# Mutational analysis of a nanobody designed against an NlpC/P60 protein

The surface covered by the nanobody comprised a helix, neighbouring strands and adjoining loops of an NlpC/P60 domain-containing protein from Sphingomonadales. It offered both hydrophobic side chains and charged or polar groups. All structures and changes in binding described here were computed, and none was measured.

Target sequence: MTTPGEKLADAALRLVGTPYRLHGHEPRFGLDCVGLLVASMRAIGRAISVPDTYRLRNTAIEPLLALAEREDATVAKGRAEPGDVLLVTPGPAQHHILIAADATHFVHAHASLRRVVSMPGPSPWPCQARWRLL

Starting nanobody: EVQLQASGGGFVQPGGSLRLSCAASGAIGEPVVKGWFRQAPGKEREFVSAILLSNIETHYYADSVKGRFTISRDNSKNTVYLQMNSLRAEDTATYYCAWLIEQSDGRLKLYWGQGTQVTVSS

Here is the predicted structure of the unmutated complex.
Amino acid sequence: MTTPGEKLADAALRLVGTPYRLHGHEPRFGLDCVGLLVASMRAIGRAISVPDTYRLRNTAIEPLLALAEREDATVAKGRAEPGDVLLVTPGPAQHHILIAADATHFVHAHASLRRVVSMPGPSPWPCQARWRLL
Amino acid sequence: EVQLQASGGGFVQPGGSLRLSCAASGAIGEPVVKGWFRQAPGKEREFVSAILLSNIETHYYADSVKGRFTISRDNSKNTVYLQMNSLRAEDTATYYCAWLIEQSDGRLKLYWGQGTQVTVSS
């Protein structure tokens, strides 16, 4: 039995290596952190809307609110599980979305490496929210 | 179940100010996000501002309102405010408050208030 989080983690892992593209939402053209979440959700059949405001502004809270409006989710507590969606702050006024691959690794669109990567956790950045699909 | 009531809208000239309020009543639960959205006729609903109620409270603003709008809250009254300064015709819309609340069973649910109209016109 595969949980929704495990499916999301698998989808995100299949996108590792995808080129980074600011405001990118299509894997064949590149992804940013919002695009990674959107593409991964689409791949598991639970697509979320990306309004024009999300595409013009990379404010990570908006995609999480869209997720919560349309999908069953909980606040994730305890150990990280595959598919947990994390909102983190790498620096002042900077926001990133990570997707947990498992308890010890996360996937994100890495601007400096210019591609989607899987990296060991824990996240080096303060976590503002961690949400889990049901 | 929580009930949200937005108020404070009205008519104002460009450059003017308004303060919107969103009062919550009923079974409030554990709010995680409290926010404001708006919808102009013929357009999709768009994000305006939100407070994330995590370990460190964080405030978010759409770029179109940053520097002009300020979100705040008063926990003693279960109320969230949106101070809107330097209003422009483009801010004309129905404004909705929305709270994301963790239910007793752990699920997140987004609740919407009824809208309050803001009209910015000469």
């Amino acid at each position: 039995m595969t949980t929704p989080g495990e499916k999301l983690a698998d989808a995100a892992l299949r996108l590792v290596g995808t080129p980074y593209r600011l405001h990118g939402h299509e894997p064949r053209f590149g992804l940013d952190c919002v695009g990674l979440l959107v593409a991964s959700m689409r791949a598991i059949g639970r697509a979320i809307s990306v309004p024009d405001t999300y595409r013009l502004r990379n404010t990570a809270i908006e995609p999480l609110l869209a997720l919560a409006e349309r999908e069953d989710a909980t606040v994730a507590k305890g150990r990280a599980e595959p598919g947990d969606v994390l909102l983190v702050t790498p620096g002042p006024a900077q926001h990133h979305i990570l997707i947990a691959a498992d308890a010890t690794h996360f996937v994100h669109a890495h601007a400096s490496l210019r591609r989607v990567v899987s990296m060991p956790g824990p996240s080096p950045w303060p976590c503002q929210a961690r949400w889990r699909l049901l | 179940e929580v009930q949200l009531q937005a108020s404070g809208g009205g008519f104002v000239q460009p450059g003017g100010s308004l303060r919107l309020s969103c009062a919550a009543s009923g079974a409030i639960g554990e709010p995680v996000v409290k926010g404001w959205f708006r919808q102009a006729p013929g357009k999709e609903r768009e994000f305006v501002s939100a407070i994330l109620l995590s370990n460190i409270e964080t405030h978010y603003y759409a770029d179109s309102v940053k520097g002009r709008f300020t979100i705040s809250r008063d926990n003693s009254k279960n109320t969230v405010y949106l101070q809107m300064n330097s209003l422009r015709a483009e801010d004309t819309a129905t404004y909705y408050c929305a709270w994301l609340i963790e239910q007793s069973d752990g699920r997140l649910k987004l609740y919407w208030g009824q809208g309050t109209q803001v009209t910015v016109s000469s």

Numbering runs sequentially along each chain rather than following an antibody scheme. Initially, the binder's framework and its CDR1 and CDR3 loops covered the target helix bearing Ile61, Leu65, Ala68 and Glu69. CDR3 also lay against target strand residues Ala73 to Val75 and Trp131, while CDR2 met target Gln128. Each candidate was made by mutating the best binder so far, termed the parent sequence, and was compared with it.

## Candidate 1

Mutating glutamate 102 to valine and arginine 107 to leucine caused a large predicted loss. These CDR3 residues had formed salt bridges with target Lys77 and Asp72, respectively, which aliphatic side chains cannot do. The candidate could not be placed reliably, perhaps because both charge pairs were removed together.

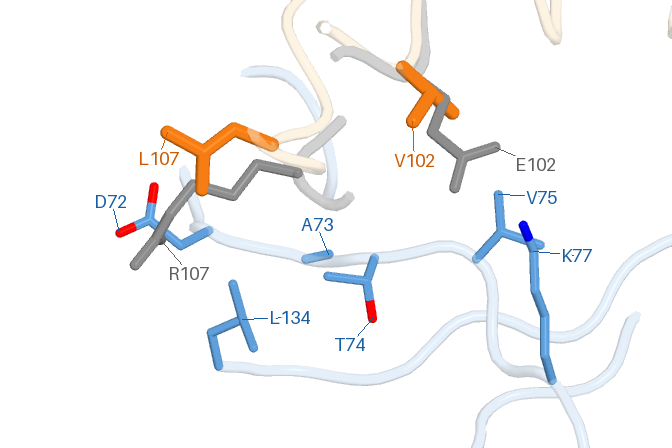
Glutamate 102 to valine and arginine 107 to leucine, overlaid on the parent pose, with old side chains gray, new ones orange and target residues, including Asp72 and Lys77, blue. Dashes in these pictures mark polar contacts in a single prediction; some don't hold up in repeat predictions, and the text doesn't count them.

## Candidate 2

With valine 33 to tyrosine and arginine 107 to tryptophan, predicted affinity fell sharply. Binder Val33, in CDR1, had rested against target Leu65, and binder Arg107 had reached target Asp72 and Leu134. No dependable complex emerged, so aromatic crowding and the missing charge both remained possible causes.

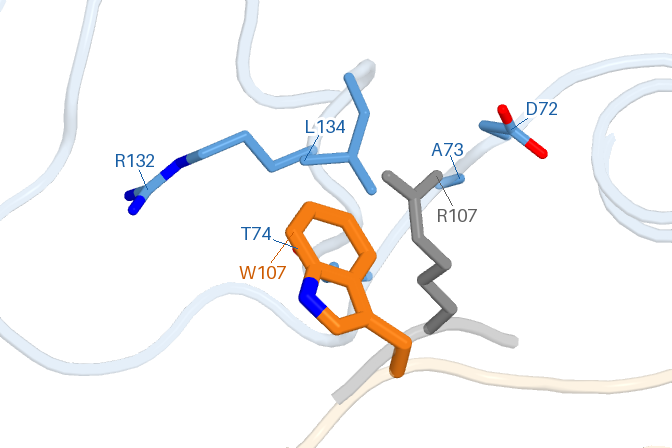
Arginine 107 to tryptophan, overlaid on the parent pose near target Asp72 and Leu134.

## Candidate 3

Leucine 100 to aspartate was predicted to be severely damaging. This CDR3 leucine had nestled among target Leu65, Ala68 and Trp131. Although the new arrangement was uncertain, a carboxylate there would probably shed water without finding a compensating charge.

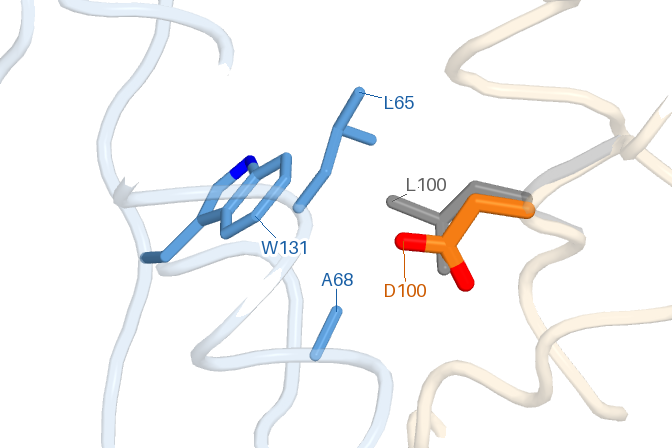
Leucine 100 to aspartate, overlaid on the parent pose beside target Leu65, Ala68 and Trp131.

## Candidate 4

Serine 54 to leucine was predicted to be neutral, and the parent sequence was retained. This CDR2 position exchanged a hydrogen bond to the target's Gln128 backbone for packing against its Val75 and Trp131. Elsewhere, binder Leu52 reached target Ile61 and binder Asp63 paired with target Arg55. These additions may have offset the missing bond.

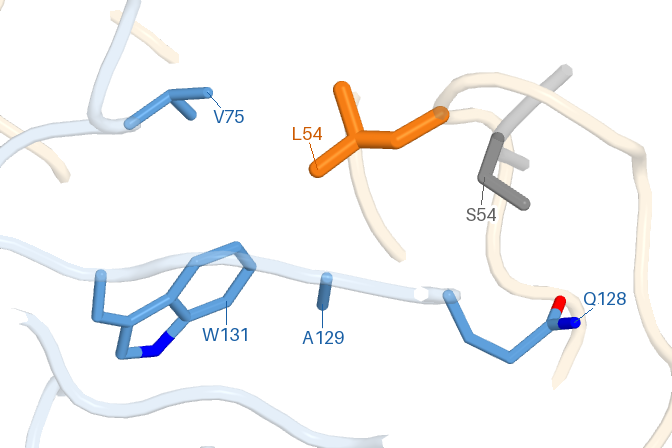
Serine 54 to leucine, with target Val75, Gln128 and Trp131.

## Candidate 5

Combining leucine 52 to asparagine with leucine 108 to glutamine gave a far poorer predicted binder, with no trustworthy orientation. Binder Leu52 had touched target Gln128. Binder Leu108 had covered target Ala73, Thr74, Val75 and Trp131, sharing a main-chain hydrogen bond with Ala73. Polar amides were presumably poor substitutes in these packing roles.

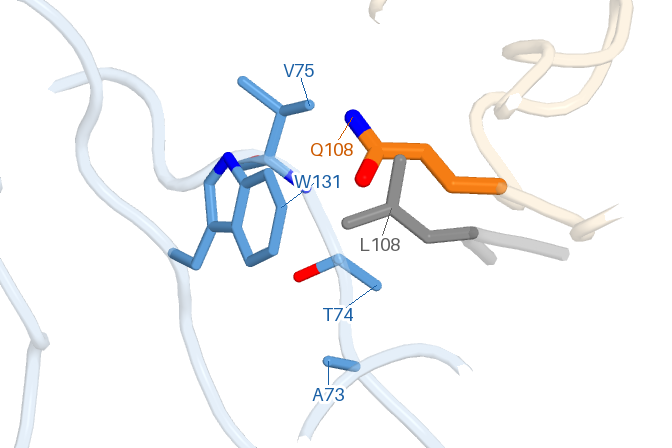
Leucine 108 to glutamine, overlaid on the parent pose against target Ala73 to Val75 and Trp131.

## Candidate 6

Valine 33 to isoleucine, leucine 100 to arginine and leucine 108 to isoleucine were together predicted to be strongly deleterious. Each original residue had contacted target Leu65, Trp131 or both, whereas the new contacts could not be established. Burial of the arginine's charge was a plausible cause, echoing candidate 3, but was not isolated.

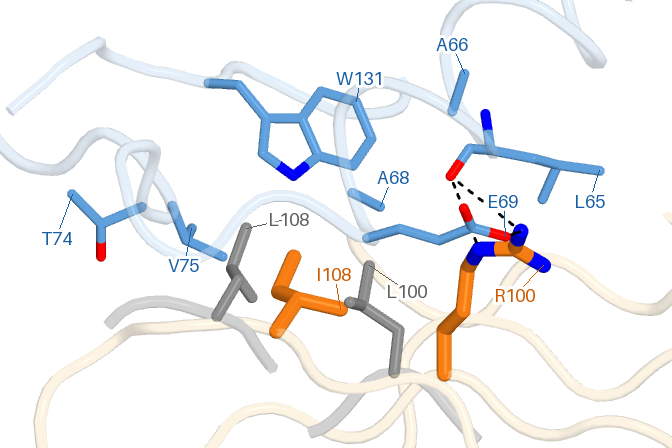
Leucine 100 to arginine and leucine 108 to isoleucine, near target Leu65, Val75 and Trp131.

## Candidate 7

Leucine 110 to methionine raised predicted affinity and was carried forward. The packing of this CDR3 residue shifted from target Glu69 to target Leu65, while binder Phe37 lost its contact with Leu65. The flexible, unbranched methionine may have reached the hydrophobic part of the helix more readily.

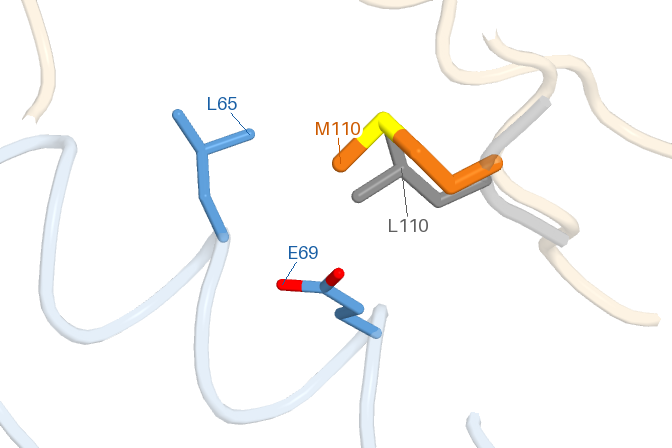
Leucine 110 to methionine, beside target Leu65 and Glu69.

## Candidate 8

Glycine 106 to isoleucine with leucine 108 to valine produced a steep predicted loss and left the binding mode unresolved. Binder Gly106 had only grazed the target strand from Ala73 to Val75, against which binder Leu108 lay. The shorter valine may have underfilled that site, or isoleucine may have strained the loop.

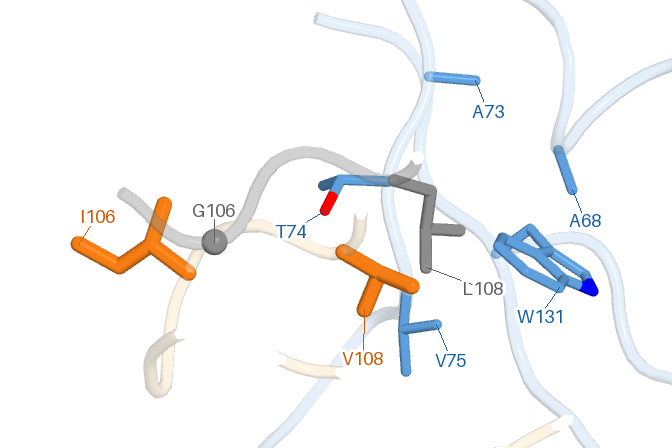
Glycine 106 to isoleucine and leucine 108 to valine, along target Ala73 to Val75.

## Candidate 9

When valine 33 to tyrosine accompanied threonine 58 to leucine, predicted affinity dropped greatly, and no convincing complex was obtained. Leucine could not reproduce the hydrogen bond from binder Thr58 to target Gln128. Tyrosine may again have been too large beside target Leu65, although it was never tested alone.

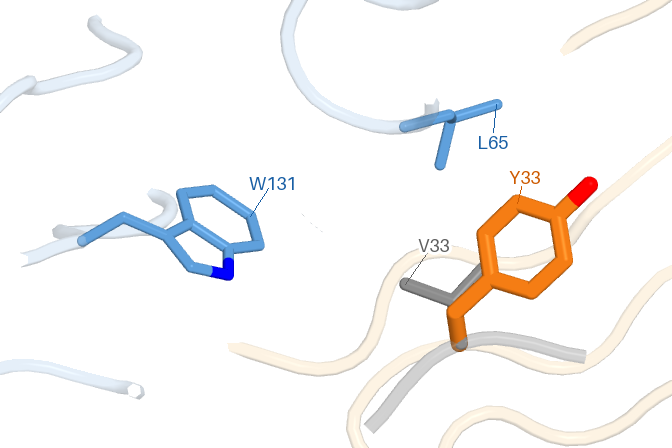
Valine 33 to tyrosine, near target Leu65 and Trp131.

## Candidate 10

Proline 31 to valine, asparagine 55 to glycine and isoleucine 56 to glycine yielded a predicted gain, and all three entered the parent sequence. Binder Val31, like the proline, made no persistent contact. Both CDR2 glycines merely brushed target Gln128, with Gly55 also near target Cys127.

Elsewhere, binder Phe37 regained target Leu65 and binder Tyr60 reached target Leu87, while binder Ser54 lost a hydrogen bond to target Gln128 but kept the one to its backbone. Altered loop flexibility may have improved the framework's fit, though no single mutation could be credited.

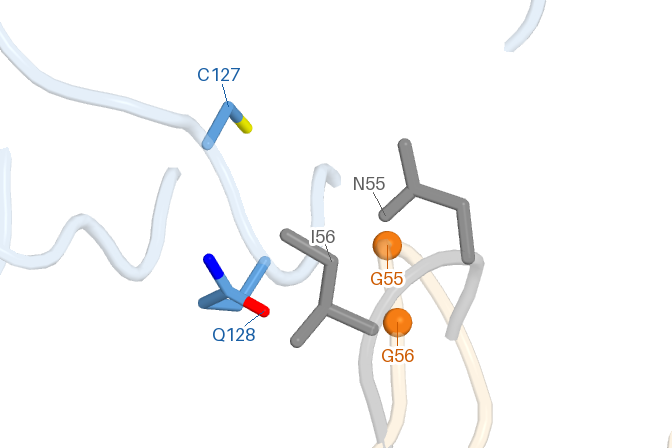
Asparagine 55 and isoleucine 56 each to glycine, near target Cys127 and Gln128.

## Candidate 11

Glycine 56 to arginine, glycine 106 to valine and leucine 108 to tyrosine made a much poorer predicted binder, whose placement was uncertain. Both glycines had skimmed the target, whereas the leucine had fitted among target Ala68, Ala73 to Val75 and Trp131. Added bulk at any of these positions could have disturbed the fit.

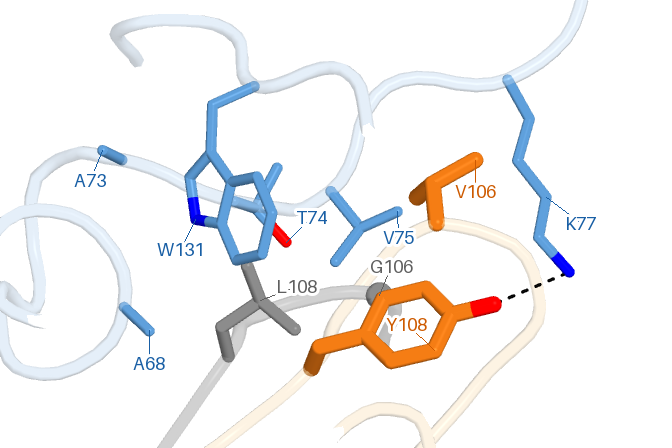
Glycine 106 to valine and leucine 108 to tyrosine, with target Ala73 to Val75 and Trp131.

## Candidate 12

Serine 54 to alanine was predicted to be deleterious. The hydrogen bond to the target's Gln128 backbone disappeared, as did contacts of binder Phe47 with target Thr59 and binder Leu52 with target Ala129. Unlike leucine in candidate 4, alanine was apparently too small to compensate through packing.

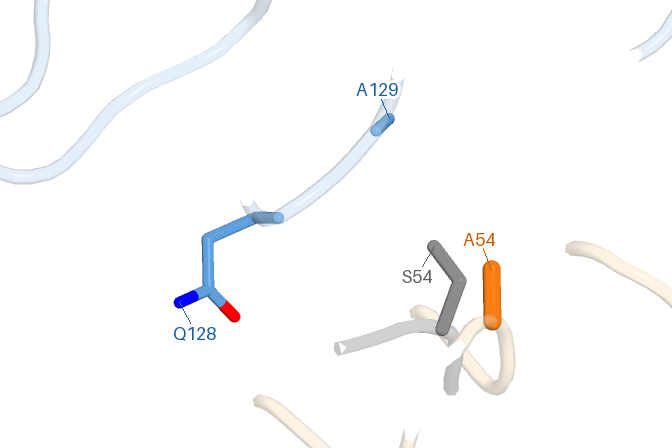
Serine 54 to alanine, beside target Gln128 and Ala129.

## Candidate 13

Serine 54 to tyrosine with glycine 55 to serine lowered predicted affinity. The tyrosine lay against target Val75, Gln128 and Ala129 and hydrogen-bonded to the target backbone at Ala76 instead of Gln128. Binder Ser55 stayed peripheral, and binder Leu52 lost target Ala129. With packing gained as well as lost, the contacts did not clearly explain the decline.

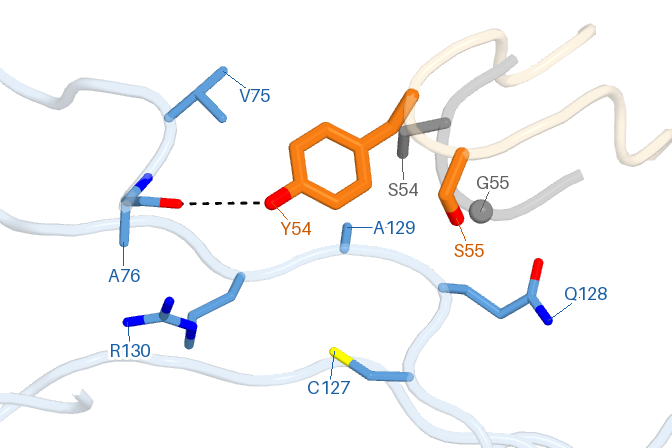
Serine 54 to tyrosine and glycine 55 to serine, near target Val75, Ala76 and Gln128.

## Candidate 14

Leucine 100 to isoleucine and glutamine 103 to lysine were jointly predicted to be advantageous, and both were kept. The leucine had most recently contacted target Ala68 and Trp131, whereas isoleucine met Leu65 and Ala68. Binder Met110 also gained target Glu69. Position 103 made no lasting contact before or after, suggesting improved packing on the helix, although a contribution from lysine could not be excluded.

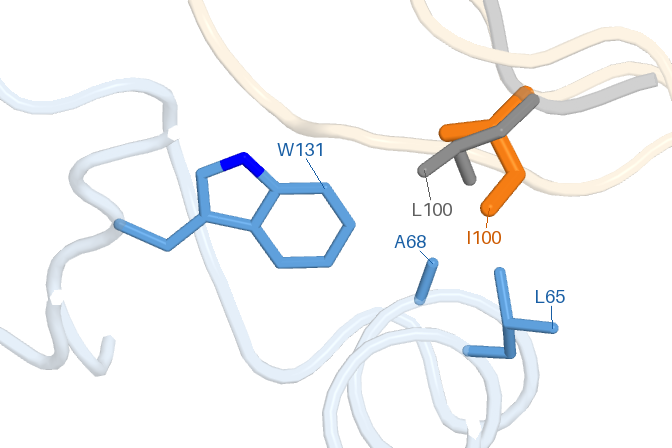
Leucine 100 to isoleucine, with target Leu65, Ala68 and Trp131.

## Candidate 15

Leucine 52 to isoleucine brought a large predicted loss. This CDR2 side chain left target Gln128 and Ala129 for target Ile61, and binder Val33 lost contact with target Leu65. Since the two amino acids are isomers, the likely cause was shape, with branching nearer the backbone redirecting the side chain.

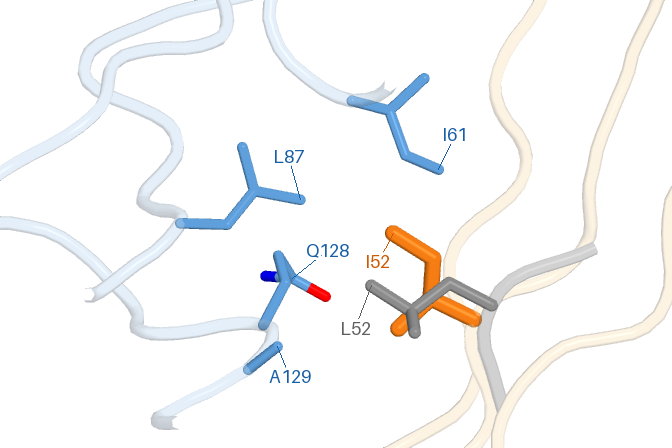
Leucine 52 to isoleucine, among target Ile61, Leu87, Gln128 and Ala129.

## Candidate 16

Valine 32 to glycine, serine 54 to histidine and threonine 58 to tyrosine gave a poorer predicted binder. Glycine gave up a marginal contact with target Trp131, which histidine engaged through packing and a hydrogen bond. Binder positions 54 and 58 both lost hydrogen bonds to target Gln128, although Tyr58 lay against it and binder Tyr60 gained one. Binder Glu102 also parted from target Val75 and Lys77. These losses apparently outweighed the additions.

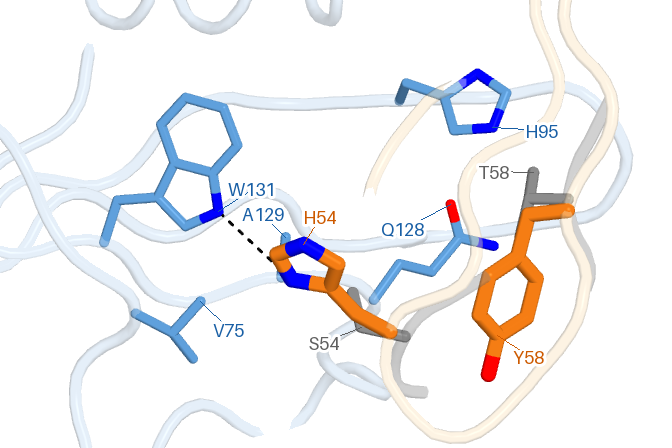
Serine 54 to histidine and threonine 58 to tyrosine, near target Gln128 and Trp131.

## Candidate 17

Valine 33 to glutamine, glycine 106 to arginine and leucine 108 to proline were predicted to be highly damaging in combination. No reliable structure resulted. Proline, lacking an amide hydrogen, may have disrupted backbone pairing with target Ala73, but polarity beside target Leu65 or the arginine's bulk could also have contributed.

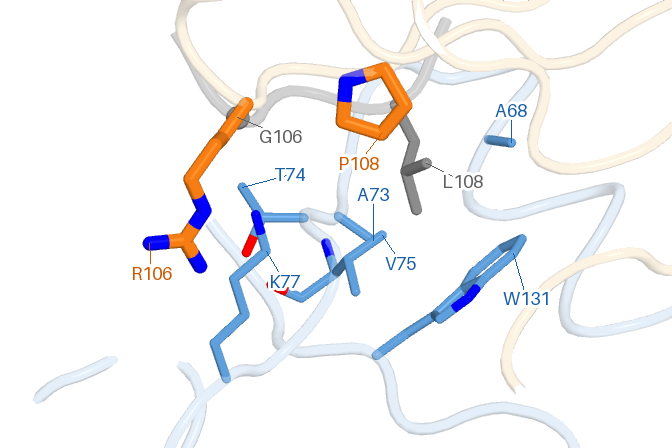
Glycine 106 to arginine and leucine 108 to proline, overlaid on the parent pose along target Ala73 to Val75.

## Candidate 18

After glutamate 102 to serine and leucine 108 to threonine, predicted affinity fell steeply. Serine lost the salt bridge to target Lys77 and scarcely reached target Val75. Threonine kept the backbone pairing with target Ala73 and added another hydrogen bond there, but no longer covered target Val75 or Trp131. Binder Asp63 also bonded to target Asn58. The extra hydrogen bonds seemingly could not replace the lost packing and charge pair.

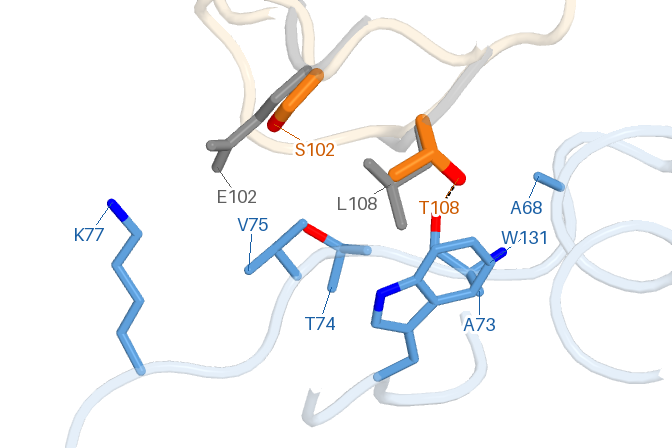
Glutamate 102 to serine and leucine 108 to threonine, with target Ala73, Val75, Lys77 and Trp131.

## The final design and the target's preferences

Candidate 14 was the best design overall and a far better predicted binder than the starting nanobody. It carried Met110 from candidate 7, Val31, Gly55 and Gly56 from candidate 10, and its own Ile100 and Lys103.

Final sequence: EVQLQASGGGFVQPGGSLRLSCAASGAIGEVVVKGWFRQAPGKEREFVSAILLSGGETHYYADSVKGRFTISRDNSKNTVYLQMNSLRAEDTATYYCAWIIEKSDGRLKMYWGQGTQVTVSS

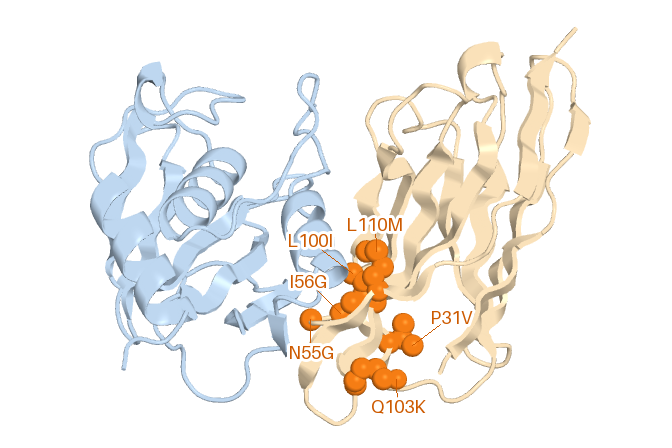
The final complex, with the target pale blue, the binder pale orange and side chains differing from the start as orange spheres.

The predictions favored hydrophobic cover for the target helix. Binder Val33, Phe47, Ile100 and Met110 converged on target Leu65, while binder Tyr60 met target Ile61, Leu87 and His95. Along the strands, the preferred design kept binder Leu108, which combined backbone pairing with packing against target Val75 and Trp131. Every candidate replacing it fared far worse, although each carried other mutations. Salt bridges joined binder Glu102 to target Lys77 and binder Arg45 to target Glu69.

Around target Gln128, the predictions favored binder Leu52 and the small hydroxyl side chains of Ser54 and Thr58, with leucine tolerated at 54 in the starting design. Glycines at 55 and 56 were favored as part of a combination. The clearest binder changes to avoid, each tested alone, were aspartate at 100, isoleucine at 52 and, less severely, alanine at 54. Combined mutations argued more tentatively against larger or polar residues at 33 and against replacing Gly106 or Arg107.